Client: What is the target, and where does the binder sit?

Consultant: It is bacterial dihydrofolate reductase, which makes tetrahydrofolate. A 66-residue minibinder sits against two of its helical stretches and the neighboring loops.

Client: These are the sequences.

Target: MKNISLIVAVSENMVIGKDNKLAWHLPDDMNYFSNMTKGHSIIMGRKNWESIPKKYRPLPERKNIVVTRNNKFEDKGAIIVNSIEKAVEKARGFDEEEIFIIGGGEIYKLGFAYVDKLYITEIYANIDGNTYFPKWNKENWKEISRISHPKDEKHEFDFDYVIYKKK

Starting binder: MKSAIERLKDYLKDIVQSQFNRFGVDDIDVDKLSFEELLEEFKELNNTDEKYEELYEEVKEEEKRQ

A model of the two together, with the target as the first chain:
Amino acid sequence: MKNISLIVAVSENMVIGKDNKLAWHLPDDMNYFSNMTKGHSIIMGRKNWESIPKKYRPLPERKNIVVTRNNKFEDKGAIIVNSIEKAVEKARGFDEEEIFIIGGGEIYKLGFAYVDKLYITEIYANIDGNTYFPKWNKENWKEISRISHPKDEKHEFDFDYVIYKKK
Amino acid sequence: MKSAIERLKDYLKDIVQSQFNRFGVDDIDVDKLSFEELLEEFKELNNTDEKYEELYEEVKEEEKRQ
Repeated sequence: MKNISLIVAVSENMVIGKDNKLAWHLPDDMNYFSNMTKGHSIIMGRKNWESIPKKYRPLPERKNIVVTRNNKFEDKGAIIVNSIEKAVEKARGFDEEEIFIIGGGEIYKLGFAYVDKLYITEIYANIDGNTYFPKWNKENWKEISRISHPKDEKHEFDFDYVIYKKK
Repeated sequence: MKSAIERLKDYLKDIVQSQFNRFGVDDIDVDKLSFEELLEEFKELNNTDEKYEELYEEVKEEEKRQ
């Protein structure tokens, strides 16, 4: 069975975005996202898909699976499914070892039950935003990696790259 | 010492390059983009932010002194 992973950057106050965009500028985390997801199918909601400028979607080197209840939705390069269950089923049909749920908030919530592995960038700041990561119970998860990234001239906040696996 | 317009252009390059990195777009050289092209890319993916506004105001103040 292929591994279903979830990748997210989240603030102390559970913010993941503002107005369908990232709520911060963390260049190294932007590289991390690309480095972890390239070569794997990605599962996202329609709003997340539409937040990518048309000329840069689908995100290259990744199969882009887009979840929407709109039966009439279609867009070049998107693999459209009408539920998170169908997205997982579709992704498992590909010859890939790891599949990533990349958001937004509703898709994280709907997909969480299928996830075996969490890639969480934990940002140590309270950040103004209006899209949130769903609450989750850390007691059901084992931290298997934590790499600290201190703030610097390009990064306003301290953050950790953390990996959790389901117990 | 860099002028205000040079500092604004540097900031736009940093933002736009980071966005290309996040998307996995690696065949565009941000140093070859015109200022107008950089600004277009920045505006497609960003709301106006505090740093951009500060640099833009510095550019306007520098132009008044000329």

How are mutants judged?

Consultant: Each is compared with the template, the best design so far. Structures and outcomes all come from computation, not experiment.

Client: What does F23L do?

Consultant: It is predicted to stabilize the complex and becomes the template. In the binder's first helix, Phe23 touches target Ile52, Pro53, Tyr56 and Leu59. Leucine keeps only the latter two, plus the backbone hydrogen bond to Arg62, while binder Leu45 gains contact with Tyr56. It may fit this hydrophobic patch more comfortably.

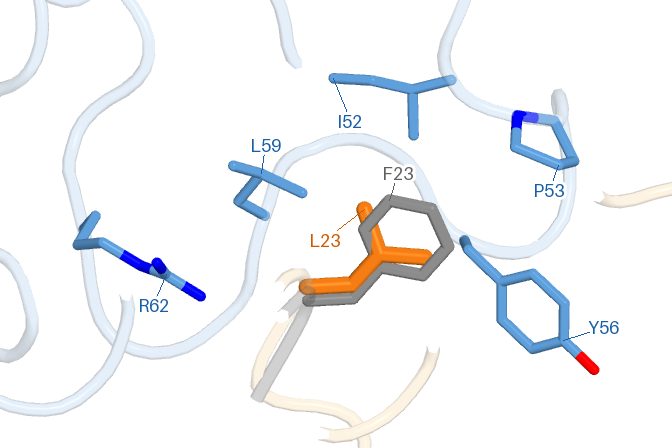
F23L beside target Ile52, Pro53, Tyr56, Leu59 and Arg62, with the old side chain gray, the new one orange and target residues blue. Dashes in these pictures mark polar contacts in a single prediction; some don't hold up in repeat predictions, and the text doesn't count them.

Client: And I15V?

Consultant: The modelled interaction gets weaker, so isoleucine stays. Both residues pack against target His25 from the first helix, but the shorter valine probably covers less of the ring.

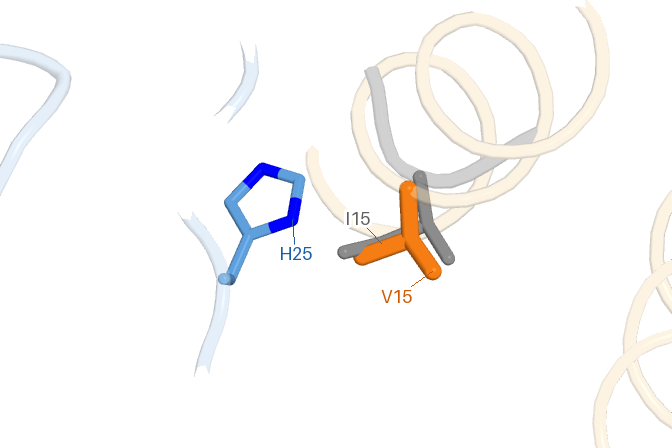
I15V beside target His25.

Client: What about V25I?

Consultant: The predicted effect is neutral, and valine stays. This binder loop residue rests on target Tyr56. Isoleucine also reaches Pro60, to no evident benefit.

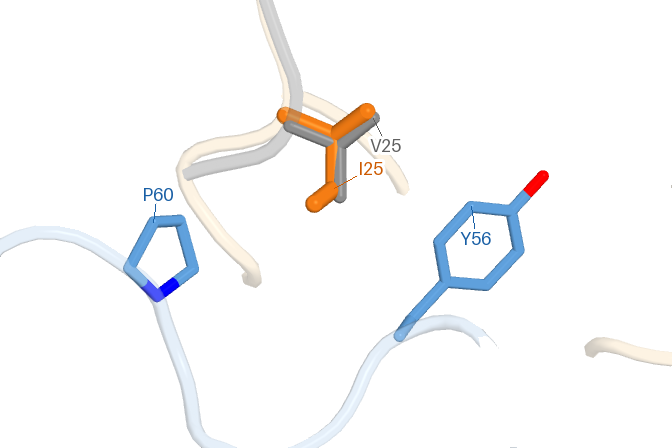
V25I with target Tyr56 and Pro60.

Client: How does I15R fare?

Consultant: This mutant is more likely to bind, by the model, and becomes the template. Arginine preserves the packing on target His25 and adds a hydrogen bond to it. A long side chain with a polar tip plausibly suits that polar ring.

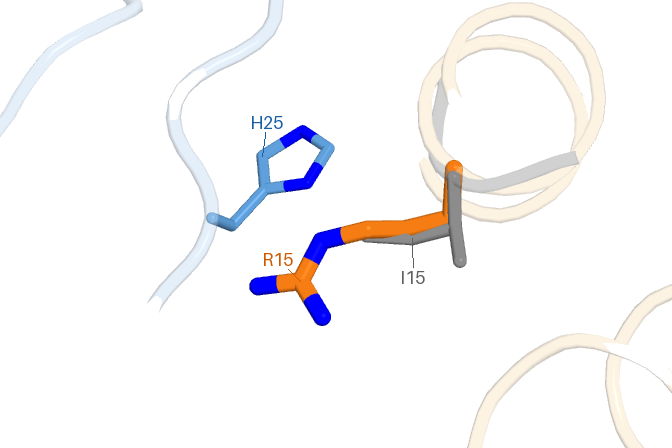
I15R next to target His25.

Client: What happens with I28V?

Consultant: Predicted stability is about the same, so the template stands. Ile28, in a binder loop, touches target Tyr56, whereas valine makes no lasting contact. That contact seems dispensable.

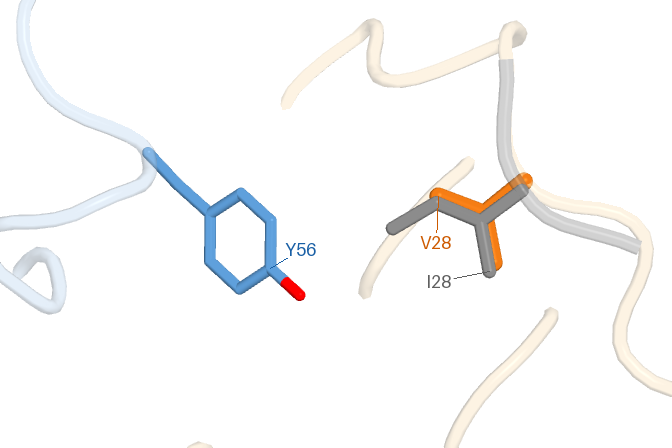
I28V near target Tyr56.

Client: And R22H?

Consultant: The modelled interaction hardly changes, and arginine stays. From the first helix, Arg22 lies against target Met30 and Phe33. Histidine adds Leu22, and the binder's Gly24 backbone bonds to target Lys38. However, binder Glu41 loses packing on target Tyr56, as do Glu44 and Leu45 on Pro53. Gains and losses may cancel.

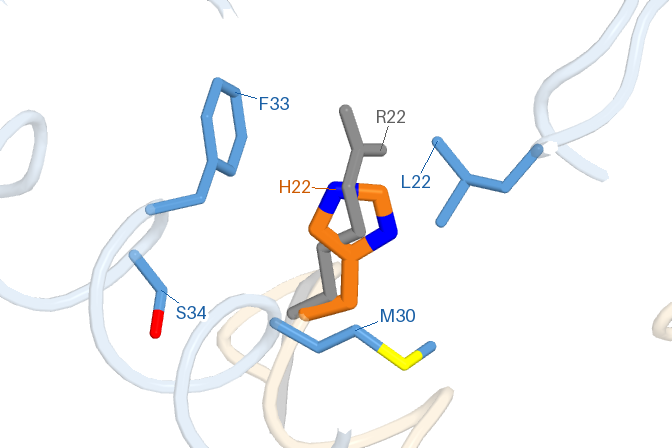
R22H among target Leu22, Met30, Phe33 and Ser34.

Client: What about G24Q+N47T?

Consultant: The pair is predicted to destabilize the complex greatly and is dropped. Both are binder loop positions. Where glycine only grazes the target, Gln24 hydrogen-bonds to Ser34 and Arg62 and packs on Lys38 and Pro60. Thr47 largely gives up asparagine's contact with target Lys21. Binder Leu23 loses its backbone bond to target Arg62, and binder Ser18 and Gln19 leave target Met30. The new contacts may displace better ones, though neither mutation is isolated.

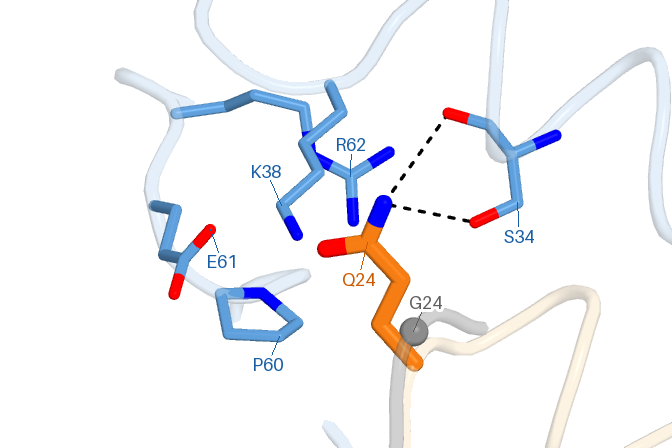
G24Q with target Ser34, Lys38, Pro60, Glu61 and Arg62.

Client: What does D14L+E41I do?

Consultant: Binding is far less likely, by the model, so the template stands. Asp14 in the first helix hydrogen-bonds to target His25. Glu41 in the second forms a salt bridge with target Lys55 and a hydrogen bond with Tyr56. Hydrophobic side chains can make none of these bonds, but the mutant has no reliable placement, and either mutation could be responsible.

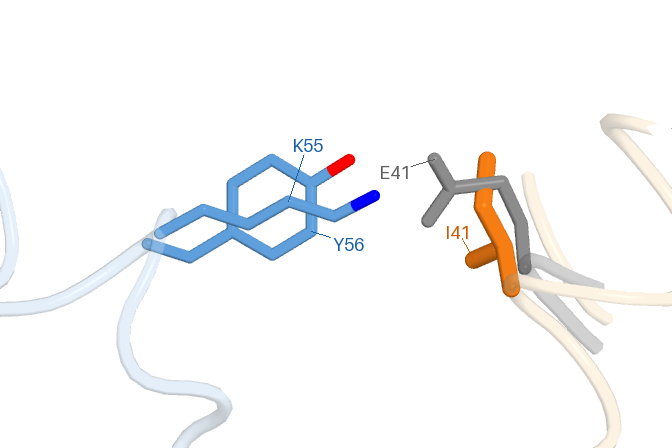
E41I, laid onto the template's pose, with target Lys55 and Tyr56.

Client: And L23W?

Consultant: The predicted effect is negligible, and leucine stays. Tryptophan keeps leucine's contacts and adds target Ile52 and Pro53, but binder Leu45 loses Pro53 and Tyr56. The big ring seems to take over a neighbor's surface.

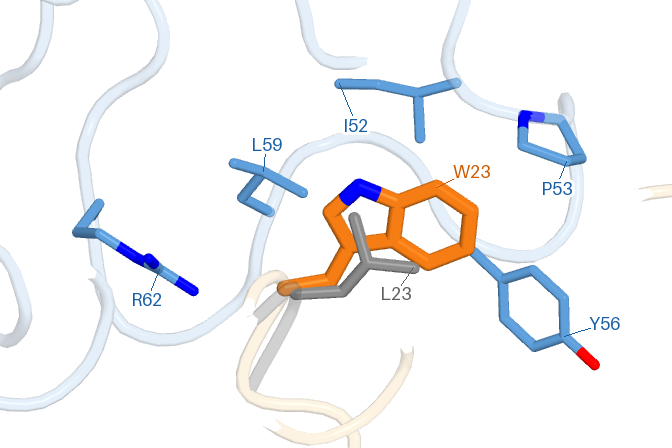
L23W against target Ile52, Pro53, Tyr56, Leu59 and Arg62.

Client: How about D14E+S18A?

Consultant: The modelled interaction gets stronger, and both first-helix mutations enter the template. The longer Glu14 keeps the hydrogen bond to target His25 and now packs on it too. Ala18 touches target Pro27 and Met30 as serine does, perhaps suiting these nonpolar residues better. Binder Lys43 gains a backbone bond to target Lys21, and binder Asn47 bonds to the backbone of target Lys18 and Leu22, although binder Leu45 leaves Tyr56. The credit cannot be divided between the mutations.

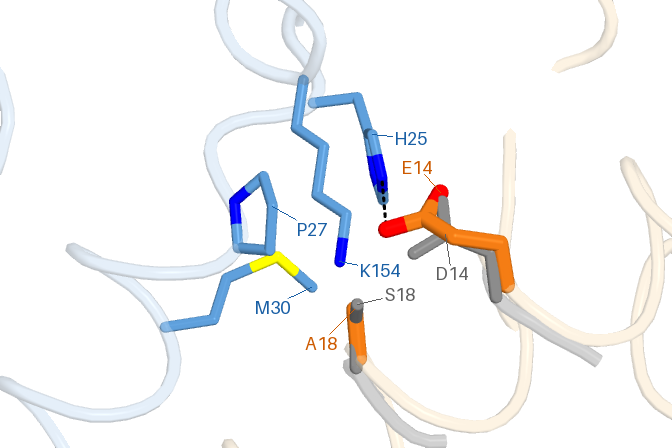
D14E+S18A with target His25, Pro27, Met30 and Lys154.

Client: What about G24A+N46H?

Consultant: The predicted effect is negative, so neither loop mutation is kept. Ala24 adds packing on target Lys38, and His46 retains asparagine's backbone bond to target Lys21. Binder Arg22 and Asn47 both lose contact with target Leu22. Glycine may allow a backbone shape that larger residues strain, but N46H could also be the cause.

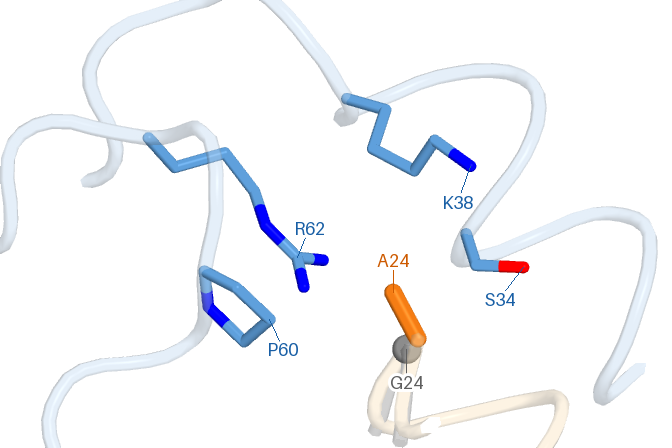
G24A near target Ser34, Lys38, Pro60 and Arg62.

Client: And R15V?

Consultant: The modelled interaction gets much weaker, and arginine stays. In this template Arg15 only packs on target His25, as valine does. The losses lie elsewhere: binder Glu14's packing on His25, Ala18's on target Met30, and Lys43's backbone bond to target Lys21. As with I15V, valine may be too short, here apparently unsettling the binder's seating.

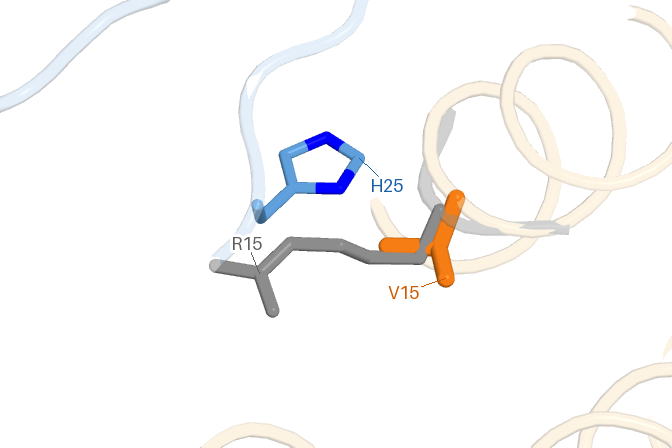
R15V alongside target His25.

Client: What does S34T do in the binder?

Consultant: Predicted stability is essentially unchanged, and serine stays. Neither residue at this loop position makes a persistent contact with the target.

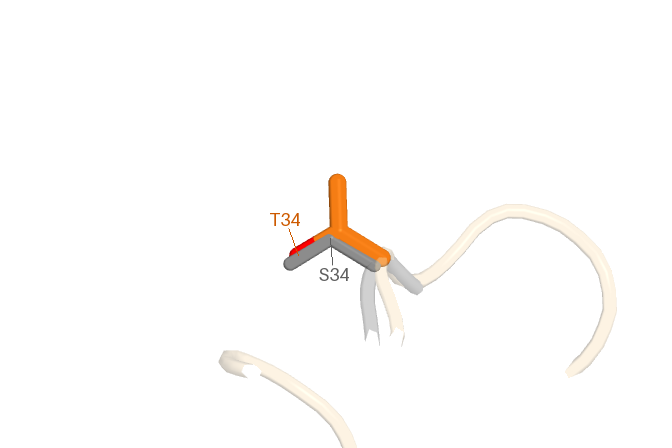
S34T, with no target residue close enough to be drawn.

Client: How does R22S fare?

Consultant: It is predicted to destabilize the complex severely and is discarded. Arg22 here spans target Leu22, Met30 and Phe33, while serine reaches only Met30. Since histidine is tolerated, bulk against this hydrophobic surface probably matters more than charge.

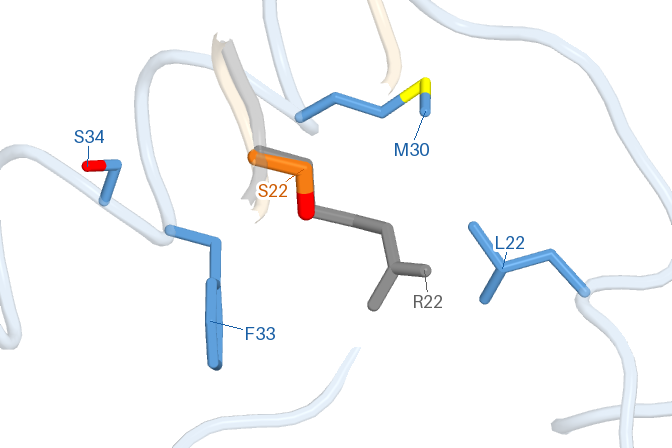
R22S facing target Leu22, Met30, Phe33 and Ser34.

Client: And E14A+V25A?

Consultant: This mutant is less likely to bind, by the model, and is set aside. Ala14 loses the hydrogen bond and most contact with target His25, while Ala25 still touches target Tyr56. A new salt bridge from binder Asp26 to target Lys38 does not compensate. Losing His25 is a plausible cause, but trimming valine may contribute.

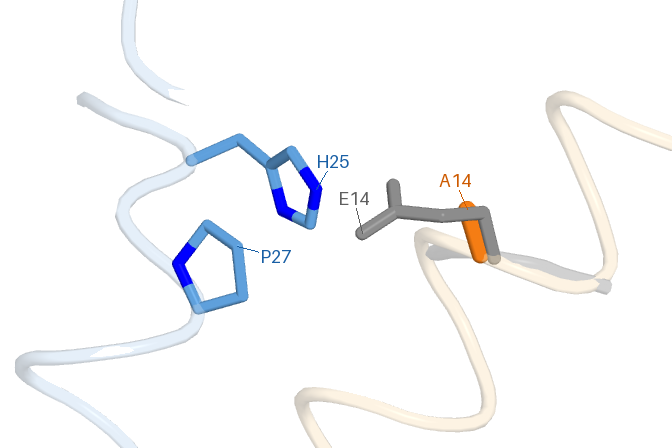
E14A near target His25 and Pro27.

Client: What about E14Y?

Consultant: The modelled interaction stays about level, so glutamate remains. Tyrosine keeps both the hydrogen bond and packing with target His25, touches Pro27 and Lys154, and bonds to the Lys154 backbone. Binder Asn21 loses packing on target Asn31. Position 14 apparently needs no negative charge.

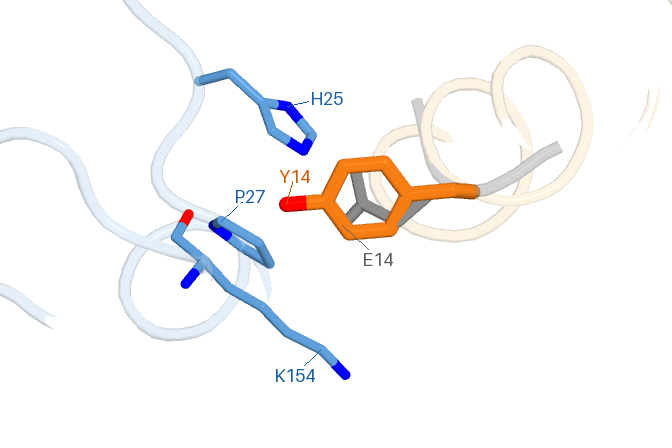
E14Y with target His25, Pro27 and Lys154.

Client: What happens with E14L+N47G?

Consultant: The predicted effect is negative, and the template stands. Leu14 scarcely reaches target His25. Gly47 forfeits the bonds to the backbone of target Lys18 and Leu22 and most contact with Lys21, and binder Lys43 and Asn46 lose their backbone bonds to Lys21. Two polar anchors go together, so their shares are unknown.

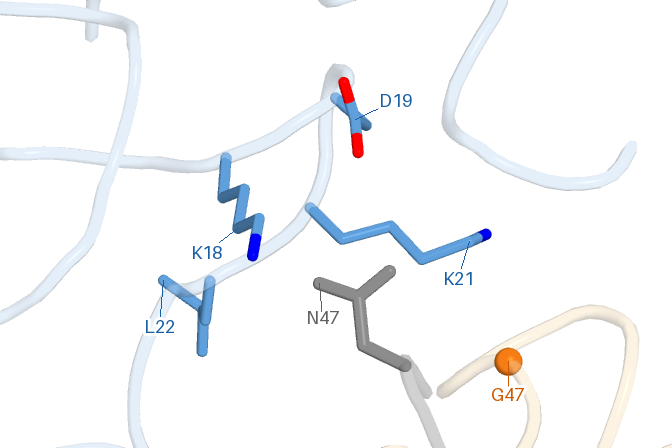
N47G beside target Lys18, Asp19, Lys21 and Leu22.

Client: And A18K?

Consultant: The mutant is much less likely to bind, by the model, and alanine stays. Ala18 rests against target Pro27 and Met30, whereas lysine yields no dependable binding pose. A long, charged side chain probably does not fit this nonpolar spot.

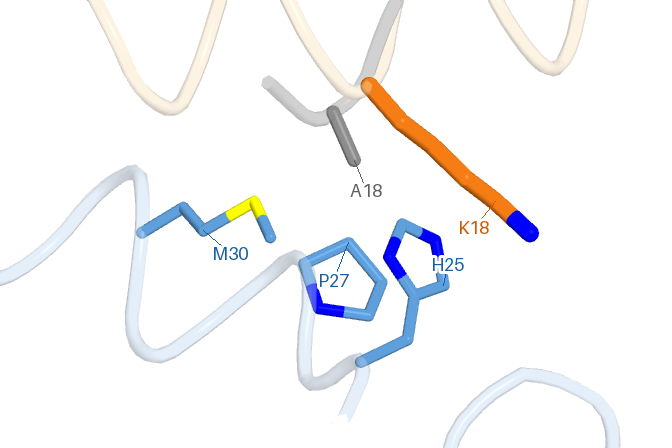
A18K with target His25, Pro27 and Met30.

Client: Which design is best overall?

Consultant: The one carrying D14E+I15R+S18A+F23L. It is predicted to bind far better than the starting design, with a confidently modelled interface.

Final binder: MKSAIERLKDYLKERVQAQFNRLGVDDIDVDKLSFEELLEEFKELNNTDEKYEELYEEVKEEEKRQ

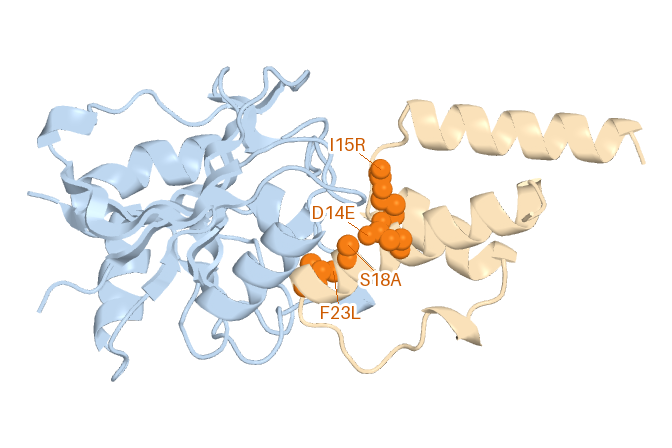
The whole final complex, with the target pale blue, the binder pale orange and side chains that differ from the start as orange spheres.

Client: What does this target want from a binder?

Consultant: The predictions favor a first helix that meets target His25 with a hydrogen-bonding side chain at binder position 14 and a long one, best arginine, at 15. They favor a small residue at 18 against target Pro27 and Met30, and a bulky one at 22 across Leu22, Met30 and Phe33. Leucine suffices at 23, against target Tyr56 and Leu59.

The favored design also keeps Gly24, Glu41 facing target Lys55 and Tyr56, and Asn47 bonding to the target backbone at Lys18 and Leu22, though the evidence for these comes only from double mutants.

The predictions argue against valine at 15, lysine at 18, serine at 22 and, less certainly, replacing the polar anchors with nonpolar residues. Extra contacts alone, as with Trp23, Ile25 or Tyr14, bring no predicted gain.